Side-chain changes in a minibinder against an SCP2 domain-containing protein

Target, an SCP2 domain-containing protein: MATIQELTDKIKTAVGDDSGLGKSLKFDLKDAGVIHIDGGSVTNEDKPADLTMTLALDDLVAMGEGKLDPTMAVMTGKLKLSDMGVAMGLQPKMGALFAKLR

Starting minibinder, 83 residues: SEREYKAMLEFWKIYLDMAKEIRDLVENGEFIKSKVRKVVKKYKKKLDKLVKKYPDPELSELLERMFKSPTRILVDYWKKELQ

Backbone model:
């Protein structure tokens, strides 16, 4: 079972100097905490973001491993999006970023 | 393109609204074949209107695929969850 710190460290490595997203992104992992990504900054501080993705930690791990489809996660209520238009715009860049994690 | 982007936003709204209505059926103990089909048909009609609004054969085929296959998977997911 991955911890929030383990996932945060992996994301920091993949982001490097700049996430390439062009927008700030926050994973609201509920009781497990937050992962906030803005440019090259990856922190666990609960700050505002252009897109907030709300989901359980285990679901985020499953999505990163390709075991949970993001569309299915939204449809079944496992994933909530604060802004659908921003999410659509980020989807290809998120895919590129997460490819570095695998 | 700007047109494809707008169509995708409208598709997402249709699909998420459908997914919510199906979840509501589950929550209310009303996840039965006739009611699920009624919800899917209602939103398929909304998709048909969207396709006509943005006449593009390739976009139309994509939107139809994005509706059909994930809807079957979503319904099957809830069937298994309720067993």
């Amino acid at each position: 079972m991955a911890t929030i710190q383990e996932l945060t460290d992996k994301i920091k490595t993949a982001v490097g100097d700049d996430s390439g997203l062009g927008k700030s992104l926050k994973f609201d992992l509920k009781d497990a905490g937050v992962i906030h990504i803005d440019g090259g900054s990856v922190t666990n501080e609960d700050k505002p973001a252009d897109l907030t993705m709300t989901l359980a930690l285990d679901d985020l791990v499953a999505m990163g491993e390709g075991k949970l489809d993001p569309t299915m996660a939204v449809m079944t209520g496992k994933l909530k999006l604060s802004d659908m238009g921003v999410a659509m715009g980020l989807q290809p860049k998120m895919g590129a970023l997460f490819a570095k994690l695998r | 393109s700007e047109r494809e982007y707008k169509a995708m936003l409208e598709f997402w709204k249709i699909y998420l609204d459908m997914a919510k209505e199906i979840r509501d059926l589950v929550e209310n103990g009303e996840f039965i074949k006739s009611k699920v089909r009624k919800v899917v048909k209602k939103y398929k009609k909304k998709l048909d209107k969207l396709v006509k609004k943005y006449p593009d054969p390739e976009l139309s085929e994509l939107l139809e695929r994005m509706f059909k296959s994930p809807t079957r998977i979503l319904v099957d997911y809830w069937k298994k969850e309720l067993q």

The target site is rich in methionine, whose flexible, nonpolar side chain packs readily against aliphatic and aromatic groups. Thr71, Met72, Val74, Met75, Thr76, Met84, Gly85, Met88 and Gly89 lie in helices, and Gly77 and Lys78 in a loop. The binder faces them with helices 1 and 3.

All structures and binding effects here come from computation, not from measurement. Each candidate is made from and compared with the current lead, the best design so far, beginning with the starting sequence.

1. Q: How does W12F+W78Y fare? A: It ranks worse. In the current lead, Trp12 of helix 1 rests on target Thr71, Met84 and Met88, and Trp78 of helix 3 meets target Thr76. Smaller rings may cover this surface less well, but the candidate has no reliable modelled position, so its contacts are unknown.

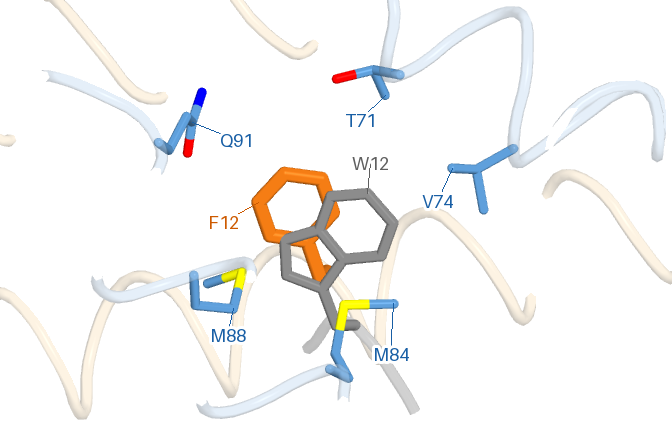
W12F is shown with the old side chain in gray, the new in orange, and target Thr71, Val74, Met84, Met88 and Gln91 in blue. In every panel, a dashed line is a polar contact in that particular model; the text goes by what most predictions agree on, which may be fewer bonds.

2. Q: What does Y5F+R23H do? A: It is predicted to destabilize the complex. On binder helix 1, Tyr5 touches target Met88, while Arg23 hydrogen-bonds to the backbone of target Met75 and lies against Thr76 and Gly77. Histidine may lack arginine's reach, though the candidate's placement is too uncertain to tell.

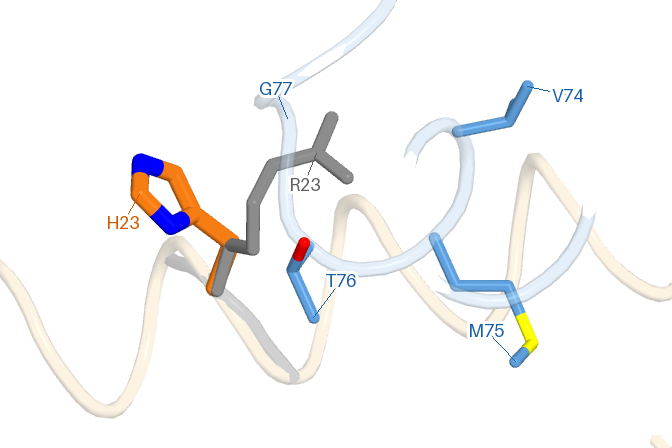
R23H is overlaid on the current lead's pose beside target Met75, Thr76 and Gly77.

3. Q: Where does A19W+R23Y rank? A: Worse than the current lead. Binder Ala19, on helix 1, sits against target Met75, where tryptophan may be too bulky. Tyrosine also replaces the hydrogen-bonding binder Arg23. No dependable complex emerges, and either change could be responsible.

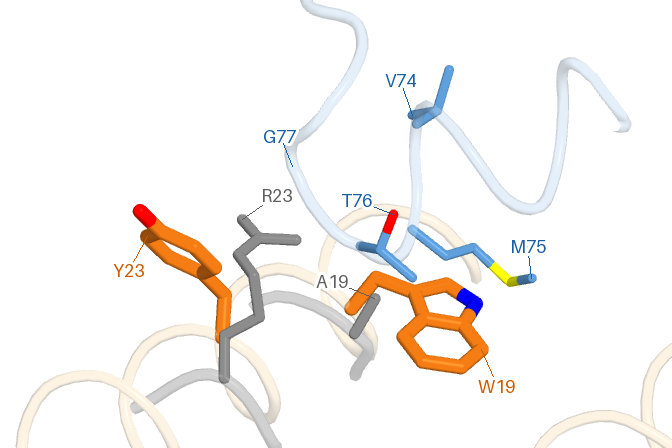
A19W and R23Y are laid onto the current lead's pose near target Val74, Met75, Thr76 and Gly77.

4. Q: What follows from R23Q+P70Y? A: The candidate ranks worse. Glutamine can donate hydrogen bonds but is shorter than binder Arg23, so it may miss the target Met75 backbone. Binder Pro70, on helix 3, has no consistent target contact, and what tyrosine would touch there is unresolved.

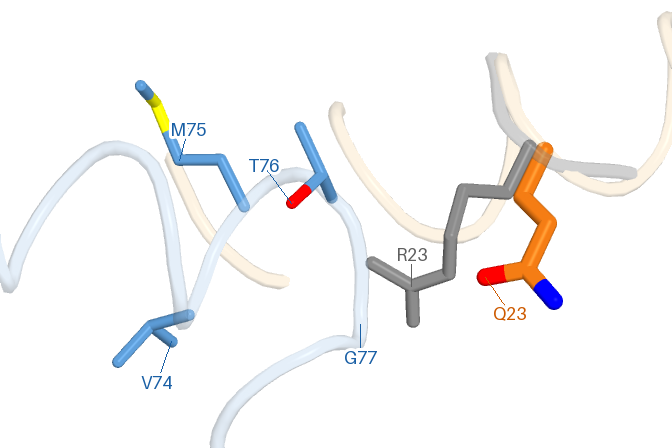
R23Q is superimposed on the current lead's pose next to target Met75, Thr76 and Gly77.

5. Q: How does Y5K+A19S affect the complex? A: The pair is predicted to destabilize it. Binder Tyr5 and Ala19 lie against target Met88 and Met75, respectively. A charged lysine and a polar serine plausibly suit these methionines less well, although the new arrangement cannot be modelled with confidence.

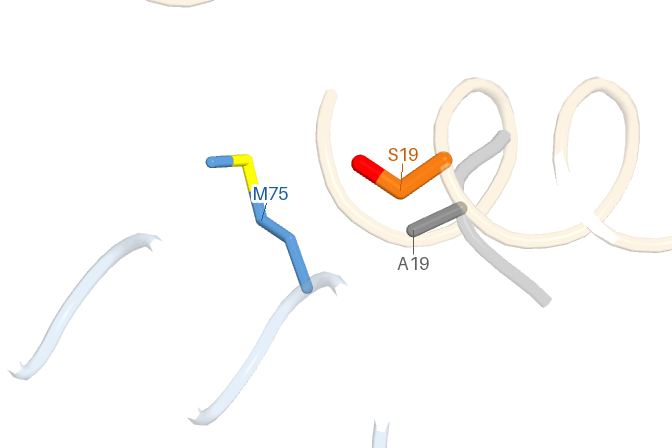
A19S appears beside target Met75.

6. Q: What about W12F+P70L? A: It ranks worse, with no clear docking position. Phenylalanine may fail to span target Thr71, Met84 and Met88 as binder Trp12 does. The effect of leucine at binder position 70 cannot be separated from that of the smaller ring.

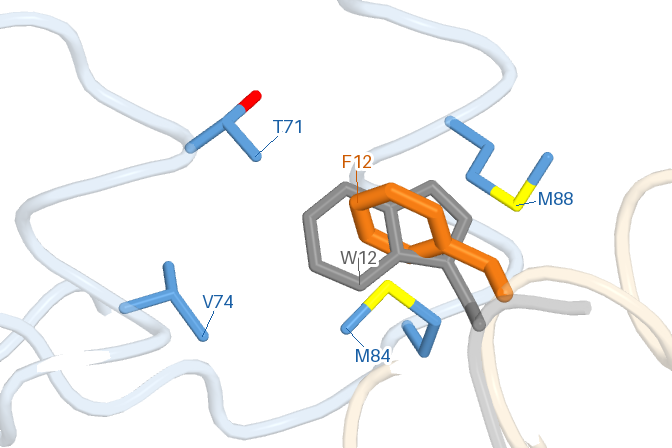
W12F is drawn among target Thr71, Val74, Met84 and Met88.

7. Q: How does Y5H+L74V compare? A: This candidate ranks worse. Binder Leu74, on helix 3, presses against target Met75, and binder Tyr5 against Met88. A shorter valine and a smaller, more polar histidine could loosen both contacts, but the model leaves their positions unsettled.

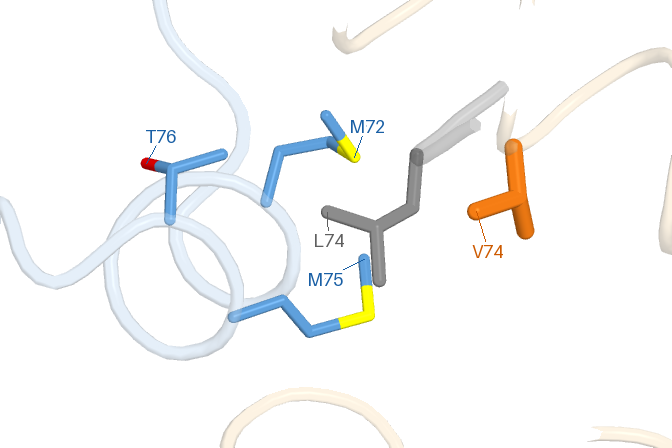
L74V is overlaid on the current lead's pose by target Met72, Met75 and Thr76.

8. Q: What is the effect of L9E+L16K? A: It is predicted to destabilize the complex, so the starting design remains the current lead. Leu9 and Leu16 of binder helix 1 meet target Met88 and Val74, respectively. Burying charges against nonpolar groups is usually costly, a likely explanation that the uncertain structure cannot confirm.

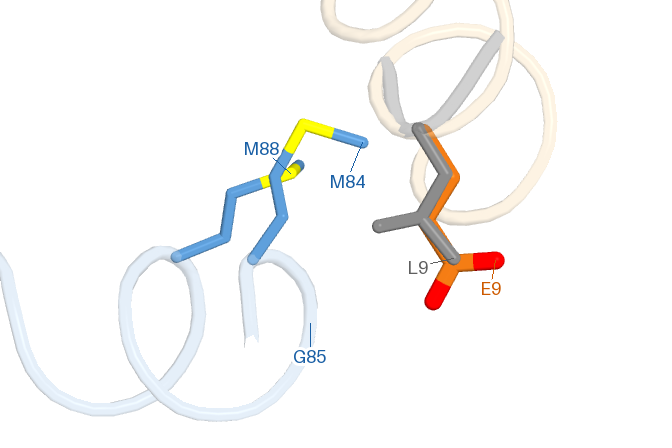
L9E is laid onto the current lead's pose near target Met84, Gly85 and Met88.

9. Q: What happens with P70L+I73K? A: It ranks far better and becomes the current lead. On binder helix 3, Leu70 now packs against target Met75, where proline made no lasting contact. Binder Lys73 only grazes target Met72, which Ile73 lay against. The added nonpolar contact may help, as may replacing proline with a residue that favors helices, but neither change is tested alone.

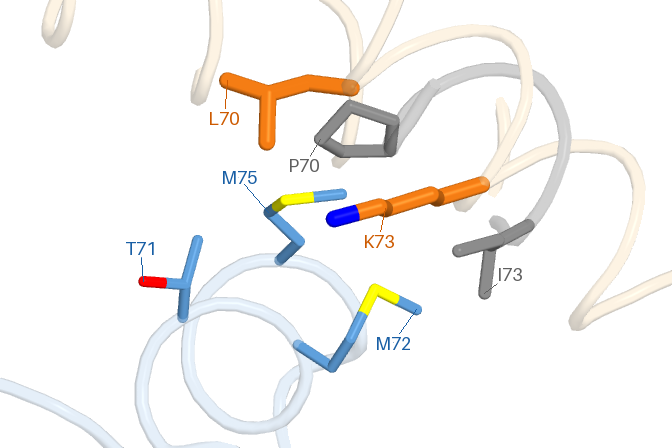
P70L and I73K are shown with target Thr71, Met72 and Met75.

10. Q: How does L9V+L74I fare? A: It ranks far worse. In the current lead, Leu9 reaches target Met84 and Met88, and Leu74 meets target Met75. Valine and isoleucine are still nonpolar, but they branch close to the backbone, which may suit these helices and their packing less well. The new contacts cannot be assigned.

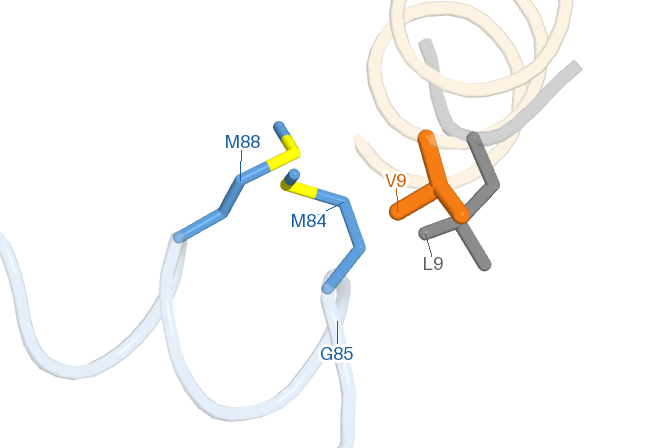
L9V appears with target Met84, Gly85 and Met88.

11. Q: What does L9E+L70V do? A: It is predicted to destabilize the complex greatly. Glutamate brings a charge to where binder Leu9 covers target Met84 and Met88, and valine may fall short of target Met75, which binder Leu70 reaches. There is no trustworthy bound structure to check either idea against.

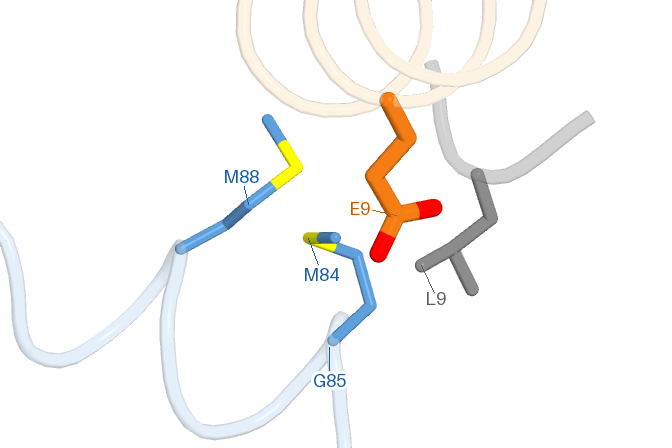
L9E is drawn beside target Met84, Gly85 and Met88.

12. Q: Where does R23V+Y77F rank? A: Far worse, and its placement is uncertain. Valine's side chain cannot make the hydrogen bond from binder Arg23 to the target Met75 backbone. Binder Tyr77, on helix 3, lies across target Met72 and Thr76. Phenylalanine keeps that ring, though losing the hydroxyl may also matter.

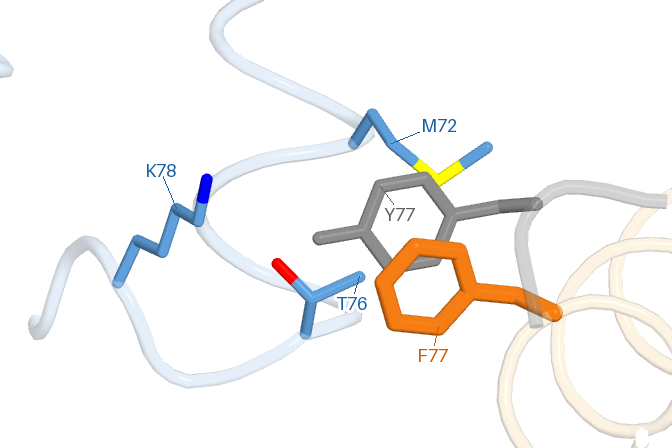
Y77F is shown near target Met72, Thr76 and Lys78.

13. Q: And R23S+Y77V? A: This pair is predicted to destabilize the complex severely. Serine probably cannot reach target Met75, Thr76 and Gly77 as binder Arg23 does, and valine offers target Met72 and Thr76 less surface than binder Tyr77. The model finds no convincing fit.

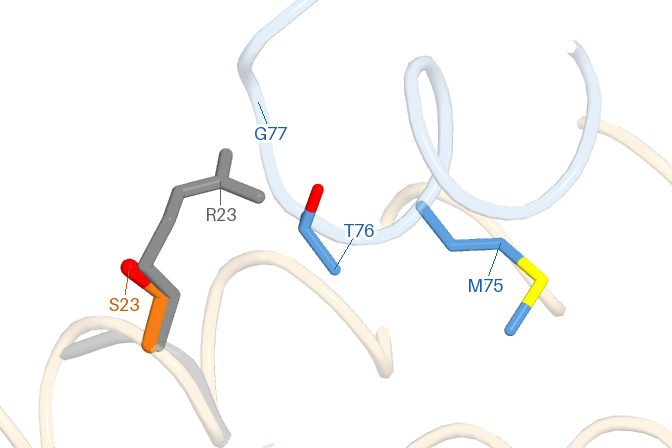
R23S is superimposed on the current lead's pose beside target Met75, Thr76 and Gly77.

14. Q: What comes of L16F+R23Y? A: The candidate ranks far worse. Binder Leu16 sits against target Val74 and Met75, where a rigid ring might crowd the interface, and tyrosine may not reproduce the hydrogen bond of binder Arg23. Neither ring can be located reliably.

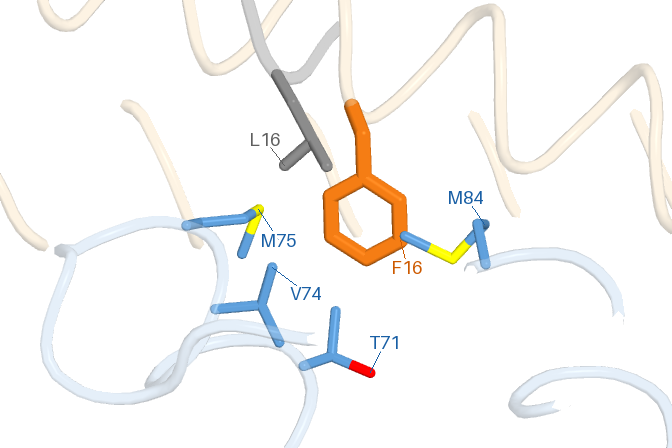
L16F appears among target Thr71, Val74, Met75 and Met84.

15. Q: How does Y5F+W78Y compare? A: It is predicted to stabilize the complex and becomes the current lead. Binder Phe5 keeps tyrosine's contacts with target Gly85 and Met88, and binder Leu9 gains one with Gly85. Binder Tyr78 only brushes target Thr76, which Trp78 rested on. Phenylalanine may suit the nonpolar patch, but these small shifts do not clearly explain the gain. The same changes appear in candidates 1 and 2, with different partners and on a different lead, so context seems to matter.

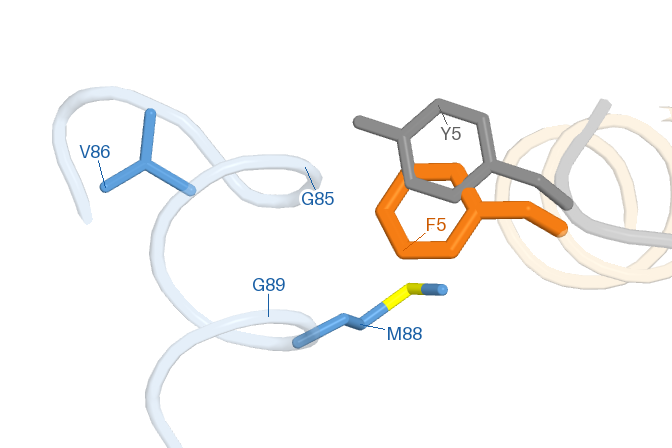
Y5F is drawn with target Gly85, Val86, Met88 and Gly89.

16. Q: What is the effect of L9M+L74F? A: It ranks far worse, and the current lead stands. Binder Met9 keeps leucine's contacts with target Met84, Gly85 and Met88, while binder Phe74 keeps target Met75 and adds Thr76. Elsewhere, binder Arg23 picks up target Gly77 and binder Leu16 loses Met75. The larger ring may disturb packing around Met75, but the contacts alone do not account for so large a drop.

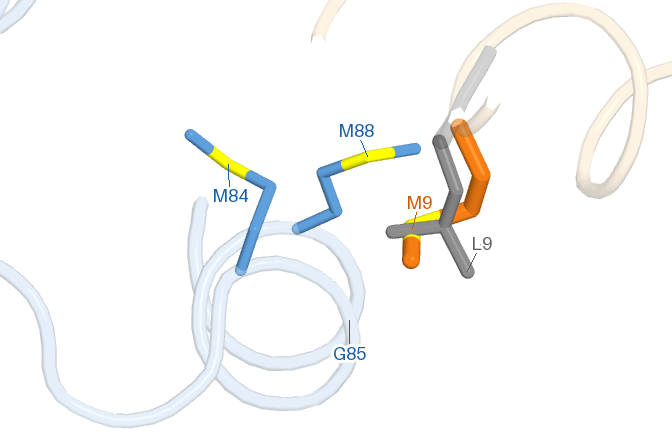
L9M is shown beside target Met84, Gly85 and Met88.

The best design is candidate 15, which carries Y5F+P70L+I73K+W78Y, ranks far better than the start and has a confidently predicted interface.

Its sequence: SEREFKAMLEFWKIYLDMAKEIRDLVENGEFIKSKVRKVVKKYKKKLDKLVKKYPDPELSELLERMFKSLTRKLVDYYKKELQ

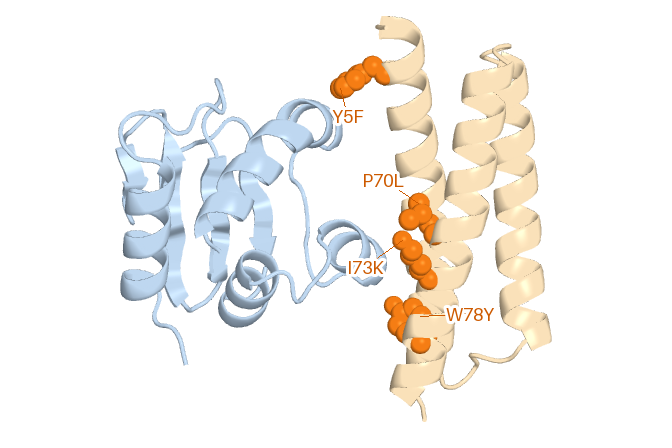
The whole final complex has the target in pale blue, the binder in pale orange, and side chains that differ from the start as orange spheres.

The predictions favor a binder that covers the target's methionines with well-fitted, largely nonpolar side chains. Binder Tyr15, Leu16, Ala19, Leu70 and Leu74 surround target Met75. Binder Phe5, Met8 and Leu9 cover target Met88, and binder Trp12 spans target Thr71 and Met84. Binder Tyr77 lies on target Met72 and Thr76. Binder Arg23 also meets Thr76, though its earlier hydrogen bond is absent from the final model, so its length may matter as much as that bond.

The favored binder pattern is leucine at 9, 16, 70 and 74, aromatic rings at 5, 12 and 77, a small residue at 19 and arginine at 23. Positions 73 and 78 need little target contact. The predictions argue against charges at 5, 9 or 16, a smaller ring at 12, replacing Arg23, and exchanging the interface leucines for other nonpolar shapes. Because every candidate pairs two changes, each single-position preference remains an inference.